# Side-chain swaps in a minibinder against S100-A4

A methionine on the last helix of the calcium-binding protein S100-A4 lay amid the site studied here, its flexible, oily side chain touched by two of the starting binder's three helices. Around it, the target presented a hydrophobic surface bordered by a loop and several charged residues.

Target sequence: MARPLEEALDVIVSTFHKYSGKEGDKFKLNKTELKELLTRELPSFLGKRTDEAAFQKVMSNLDSNRDNEVDFQEYCVFLSCIAMMCNEFFEGCPDKEPRKK

Starting design, an 84-residue minibinder: SNMEQEIKIDAAVLLVMVKNLEDRLRENPGSRRVRREIRRDVRSVKRPLRKLRRKAKRSGVYTDEVRSAIDETMREANELEAAA

This is the structural model for those sequences.
Amino acid sequence: MARPLEEALDVIVSTFHKYSGKEGDKFKLNKTELKELLTRELPSFLGKRTDEAAFQKVMSNLDSNRDNEVDFQEYCVFLSCIAMMCNEFFEGCPDKEPRKK
Amino acid sequence: SNMEQEIKIDAAVLLVMVKNLEDRLRENPGSRRVRREIRRDVRSVKRPLRKLRRKAKRSGVYTDEVRSAIDETMREANELEAAA
Repeated sequence: MARPLEEALDVIVSTFHKYSGKEGDKFKLNKTELKELLTRELPSFLGKRTDEAAFQKVMSNLDSNRDNEVDFQEYCVFLSCIAMMCNEFFEGCPDKEPRKK
Repeated sequence: SNMEQEIKIDAAVLLVMVKNLEDRLRENPGSRRVRREIRRDVRSVKRPLRKLRRKAKRSGVYTDEVRSAIDETMREANELEAAA
């Protein structure tokens, strides 16, 4: 029986390679591949149609060496940011169901 | 620095989330339920954004770029909250 955290790590790695393996450097994500990954895999957080200007800010900040690509380490930084935001939503839920009005 | 870069990434991710919430409000202009959900979710974006500002100040990386990124996202969140 696979442990859920180990499965999550497998998914993180396999998802990166699913998109990075399409064009160019098969071990890095270009802008198109990253945008596709976000829209298909994270629509609940980032939307089905990601705002282009905001996406550009994400890309430019992740691309620390300015080669217009995102390596696996930078992708992991991005995912940790998402995980931290999910944790903030969890902590910000003082009650399970406030009274509706 | 790596800390400064991480904070700018966080602010940019939060901006994408705010833009997504704006789209949801625009697509559901008459829904009281959606407006209530948007107000709740915007507060959940603003909280980590304030933590980022404090982190940047404590860590000595509250540069003009970090402040501008945080301020832009906060401005967008405040405008959305007011519209909801």

Every structure and binding outcome here was predicted by computer, and none was measured. Each variant was made from the current lead, the best design up to that point, and compared with it.

Variant 1. The swap p.Val16Leu, in the binder's first helix, was predicted to bind better and became the current lead. Valine had touched target Leu46 and Ala54. Leucine, one carbon larger, kept both and also reached target Phe55 and Val58, although binder Leu15 lost touch with target Lys57. The larger side chain probably filled this hydrophobic patch more completely.

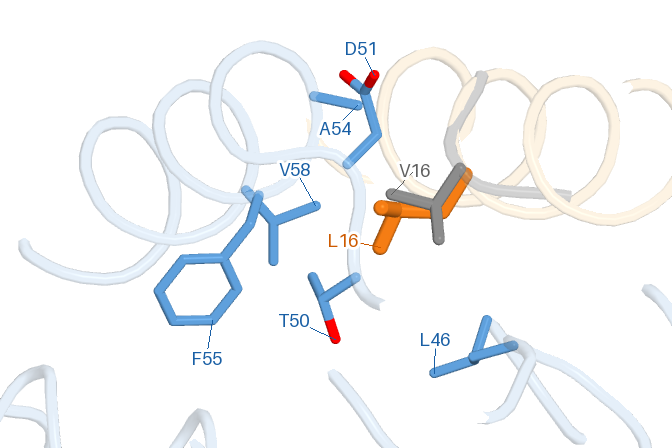
The swap p.Val16Leu, with the old side chain in gray, the new one in orange, and target residues including Leu46, Ala54, Phe55 and Val58 in blue. These views use one predicted model apiece and draw its polar contacts as dashes; the description keeps to bonds found in a majority of the models.

Variant 2. Together, p.Gln5Asn and p.Leu15Tyr in the first helix underperformed in silico and were dropped. Gln5 had hydrogen-bonded to the backbone of target Asn61, whereas the shorter asparagine found no lasting partner. Tyr15 kept target Ala54 and added Lys57, but the binder lost packing against target Phe55, Cys81 and Glu88. Either swap could have been responsible.

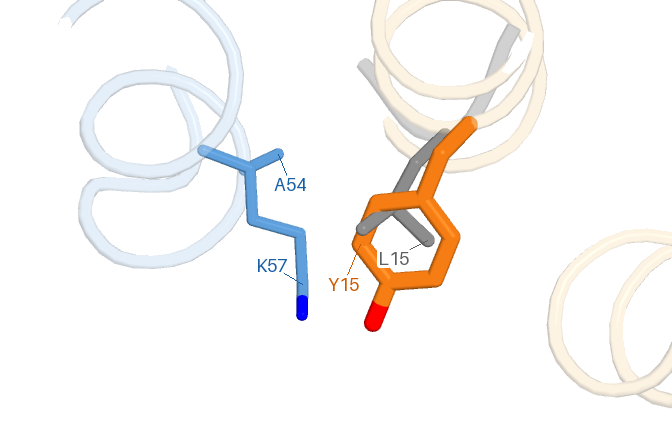
The swap p.Leu15Tyr beside target Ala54 and Lys57.

Variant 3. With p.Pro48Tyr, in the second helix, predicted affinity increased, and the swap was carried forward. Both residues lay against target Met85 and Glu88, while a salt bridge appeared elsewhere between binder Glu27 and target Arg49. A broad ring may have covered the same partners better. Removing proline, which cannot donate a backbone hydrogen bond, may also have helped the helix.

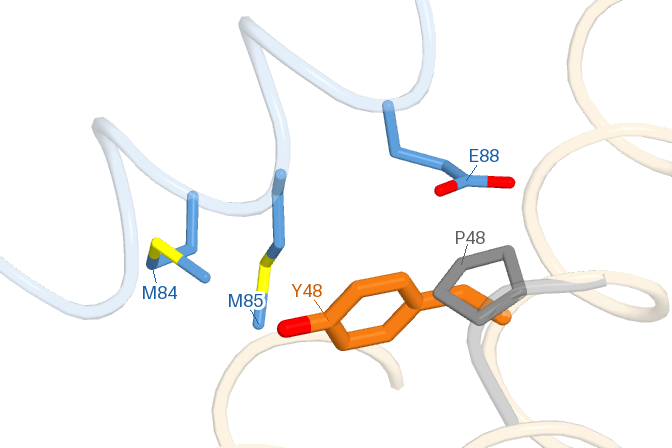
The swap p.Pro48Tyr with target Met84, Met85 and Glu88.

Variant 4. Introducing p.Asp41Trp into the second helix left predicted binding about the same, so the current lead stood. Aspartate had formed a salt bridge with target Arg99; tryptophan instead rested on target Met85 and Phe89. The new hydrophobic contacts, here and elsewhere, may only have paid for the lost charge pair.

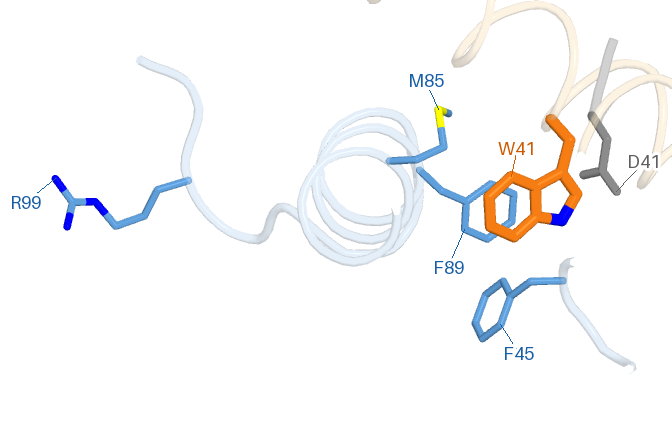
The swap p.Asp41Trp with target Phe45, Met85, Phe89 and Arg99.

Variant 5. The second-helix pair p.Ser44Lys and p.Tyr48Phe made no clear difference in silico and was not kept. Lys44 retained serine's contact with target Phe89 and added a hydrogen bond to its backbone. Phe48 met target Met85 and Glu88 as tyrosine had. This suggested that the ring mattered more than its hydroxyl, though the two swaps could have offset each other.

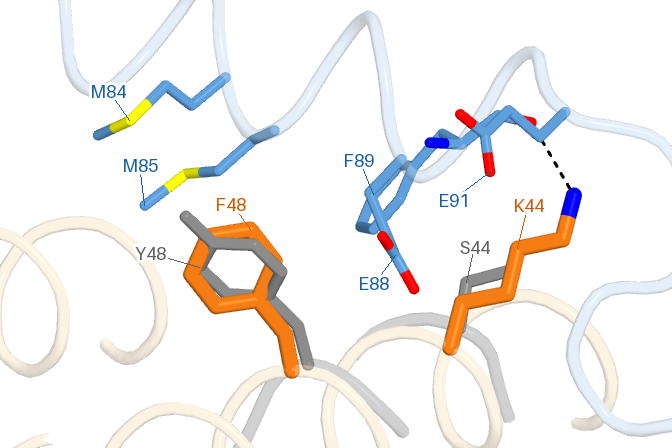
The swaps p.Tyr48Phe and p.Ser44Lys near target Met85, Glu88 and Phe89.

Variant 6. On its own, p.Tyr48Lys was predicted to bind far worse, and tyrosine stayed. Lysine still touched target Met85 and Glu88, even forming a salt bridge with the latter. However, the binder shifted on the target, rearranging first-helix contacts and separating binder Ala12 from target Lys57 and binder Leu16 from target Ala54. A flexible, charged chain was apparently a poor substitute for a ring beside methionine.

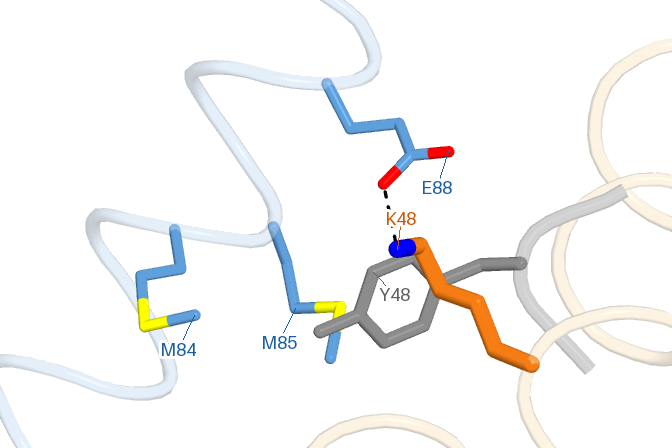
The swap p.Tyr48Lys with target Met84, Met85 and Glu88.

Variant 7. Predicted affinity decreased with p.Asn20Ile, in the first helix, and the swap was discarded. Asparagine had lain against target Leu46 and the loop residue Gly47. Isoleucine exchanged Gly47 for target Phe45, and the salt bridge from binder Glu27 to target Arg49 disappeared. The entrance to this loop, with its polar backbone groups, may have suited a polar side chain better.

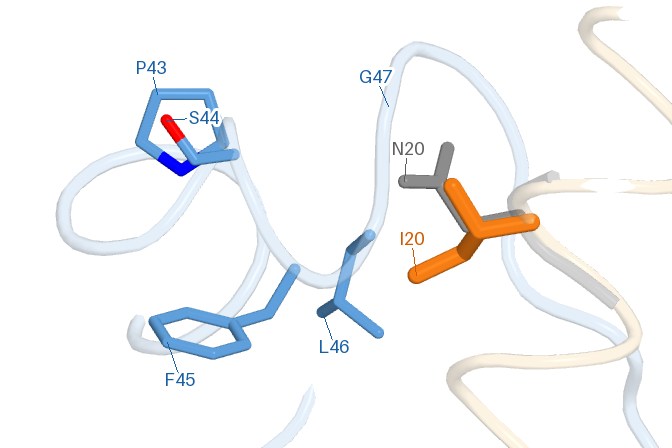
The swap p.Asn20Ile near target Phe45, Leu46 and Gly47.

Variant 8. Combining p.Val13Ile in the first helix with p.Val45Trp in the second was predicted to stabilize the complex, and both entered the current lead. Ile13 kept valine's contacts with target Phe78 and Met85 and extended to Ile82. Trp45 settled against target Phe89, which valine had only grazed. Binder Tyr48 also reached that ring, while binder Met17 left target Met85. Fuller hydrophobic packing was a plausible cause, but neither swap was tested alone.

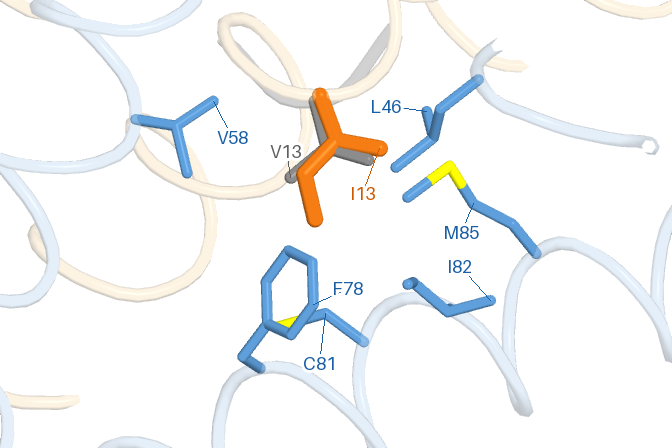
The swap p.Val13Ile among target Phe78, Cys81, Ile82 and Met85.

Variant 9. The first-helix swap p.Leu15Arg was predicted to destabilize the complex and was set aside. Leucine had touched target Ala54 and Lys57, but arginine kept only Ala54. Farther away, binder Trp45 and Tyr48 both lost target Phe89. Placing a positive charge beside the target's lysine was probably unfavorable.

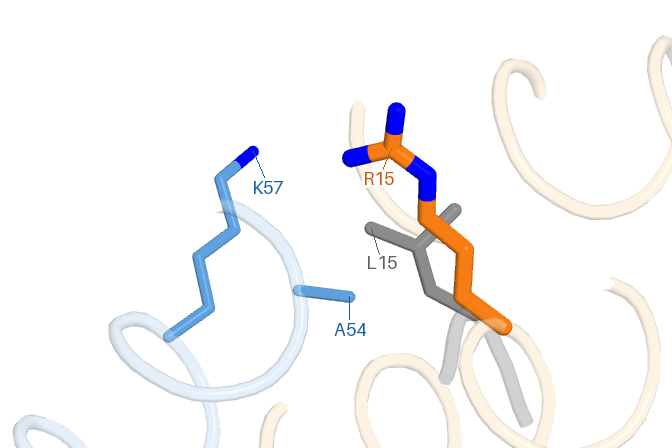
The swap p.Leu15Arg beside target Ala54 and Lys57.

Variant 10. A design carrying p.Lys19Arg and p.Ser44Tyr underperformed in silico, leaving the current lead unchanged. In the first helix, Arg19 turned lysine's contact with target Asp51 into a salt bridge. Where serine had only brushed target Phe89, Tyr44 engaged Phe89, Gly92 and Cys93 and hydrogen-bonded to the Gly92 backbone. Binder Tyr48 lost target Phe89, but with so much gained, the contacts did not readily explain the result.

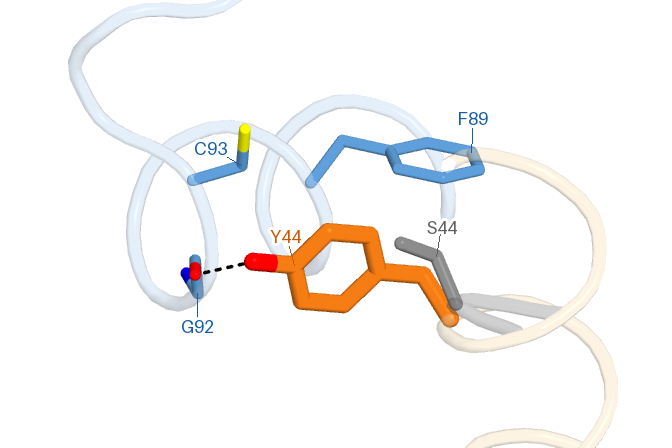
The swap p.Ser44Tyr with target Phe89, Gly92 and Cys93.

Variant 11. Pairing p.Gln5Phe with p.Ser44Leu decreased predicted affinity, and neither was retained. Phe5 leaned on target Asn61 but could not make glutamine's hydrogen bond to its backbone. Leu44, like serine, hardly reached target Phe89. As in variant 2, losing that bond accompanied a worse prediction, although a second swap clouded the comparison both times.

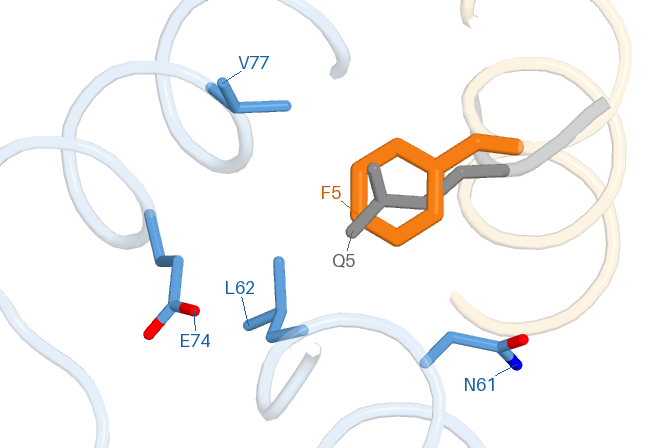
The swap p.Gln5Phe near target Asn61, Leu62, Glu74 and Val77.

Variant 12. After p.Ile9Leu, in the first helix, predicted binding was essentially unchanged, and isoleucine remained. Leucine preserved the contacts with target Asn61, Leu62 and Cys81 and added Val58, while binder Lys51 lost its packing against target Glu88. This position seemed to accept either branching pattern in a hydrophobic side chain of that size.

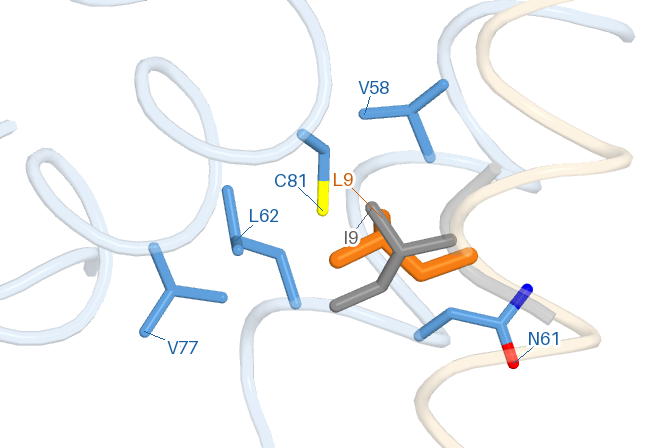
The swap p.Ile9Leu among target Val58, Asn61, Leu62 and Cys81.

Variant 13. The neighboring swap p.Lys8Ile was predicted to bind worse and went no further. Lysine had only skimmed target Asn61, whereas isoleucine made firmer contact, so the contacts offered no clear explanation. One possibility was that this position at the edge of the interface favored a water-friendly residue over an oily, beta-branched one.

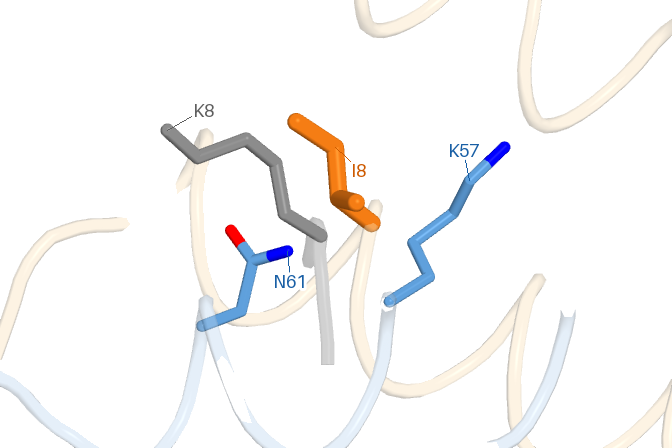
The swap p.Lys8Ile beside target Lys57 and Asn61.

Variant 14. In the second helix, p.Trp45Ile and p.Tyr48Met were together predicted to destabilize the complex and were not adopted. Ile45 lost tryptophan's contact with target Phe89 and found no regular replacement. Met48 kept tyrosine's partners, target Met85, Glu88 and Phe89, but offered them no flat aromatic face. The cost could have arisen at either position.

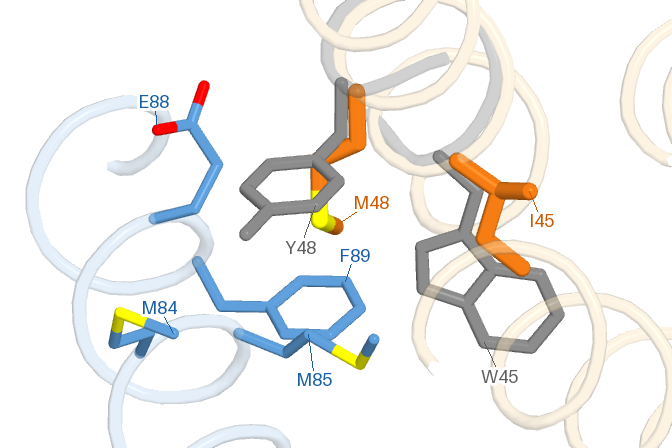
The swaps p.Tyr48Met and p.Trp45Ile with target Met84, Met85, Glu88 and Phe89.

Variant 15. The first-helix combination of p.Asp10Val and p.Leu16Ile roughly matched the current lead in silico and did not replace it. Val10 added target Cys81 to aspartate's contact with Met85. Ile16 kept target Ala54 and picked up Thr50, but gave up Leu46, Phe55 and Val58. Gains at binder position 10 and elsewhere may have balanced those losses, or both swaps may have mattered little.

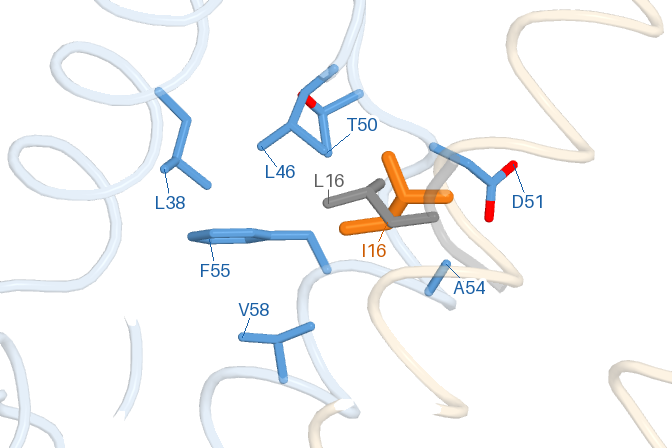
The swap p.Leu16Ile near target Leu46, Thr50, Ala54, Phe55 and Val58.

Variant 16. With p.Met17Tyr and p.Asn20Ile in the first helix, the design was predicted to bind worse, and both were dropped. Tyr17, like methionine, made only glancing contacts. Ile20 kept target Leu46 but lost Gly47, and binder Leu16 also parted from target Leu46. Because p.Asn20Ile had already underperformed alone, this result said little about tyrosine itself.

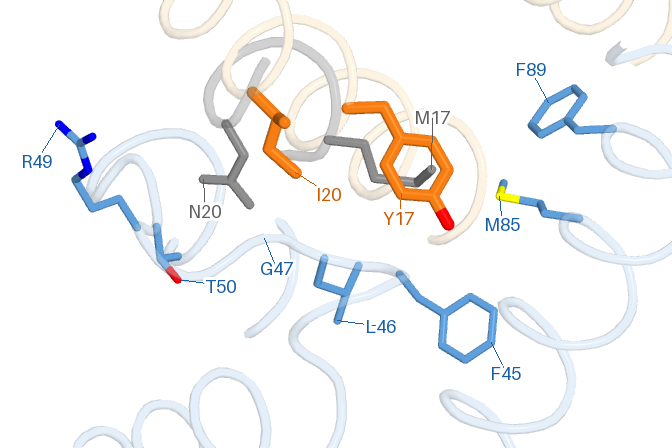
The swaps p.Asn20Ile and p.Met17Tyr near target Phe45, Leu46, Gly47 and Met85.

Variant 17. The swaps p.Asn20Ser and p.Trp45Val outperformed the current lead in silico, and both were kept. Where asparagine had rested against target Leu46 and Gly47, serine hydrogen-bonded to the Gly47 backbone. Binder position 45 returned to its starting valine, which still contacted target Phe89, so that contact did not require tryptophan. The new hydrogen bond was a plausible source of the gain, but the two swaps were not separated.

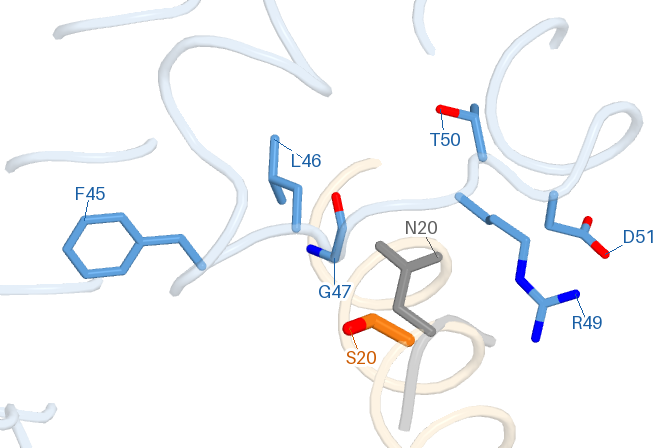
The swap p.Asn20Ser near target Leu46, Gly47 and Arg49.

Variant 17 was the best design overall: SNMEQEIKIDAAILLLMVKSLEDRLRENPGSRRVRREIRRDVRSVKRYLRKLRRKAKRSGVYTDEVRSAIDETMREANELEAAA

It differed from the start by p.Val13Ile, p.Val16Leu, p.Asn20Ser and p.Pro48Tyr. It was predicted to bind far better than the starting design, and its interface was modelled with confidence.

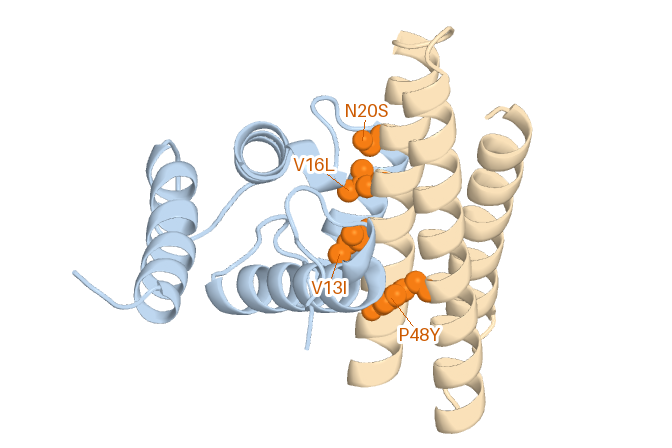
The whole final complex, with the target in pale blue, the binder in pale orange, and side chains that differ from the start as orange spheres.

Against this target, the predictions favored a row of medium-sized aliphatic side chains along the binder's first helix. Isoleucine or leucine at position 9 met target Leu62 and Cys81, and leucine at 16 reached target Ala54, Phe55 and Val58. Isoleucine at 13, introduced only as part of a pair, lay against target Phe78, Ile82 and Met85. On the second helix, the predictions favored an aromatic ring at position 48 over target Met85 and Glu88, while valine at 45 sufficed beside target Phe89.

Around this core, the favored design stayed polar. Binder Gln5 and Ser20 hydrogen-bonded to the target backbone, and binder Glu27, Lys51 and Glu72 formed salt bridges with target Arg49, Glu88 and Lys57, respectively, though those three binder positions were never varied. The predictions argued most strongly against lysine at binder position 48, and also against arginine at 15 and isoleucine at 8 or 20. Extra contacts from bulky residues at 41 or 44 came with no predicted gain, so the modelled preference was for a well-filled hydrophobic center with a polar rim.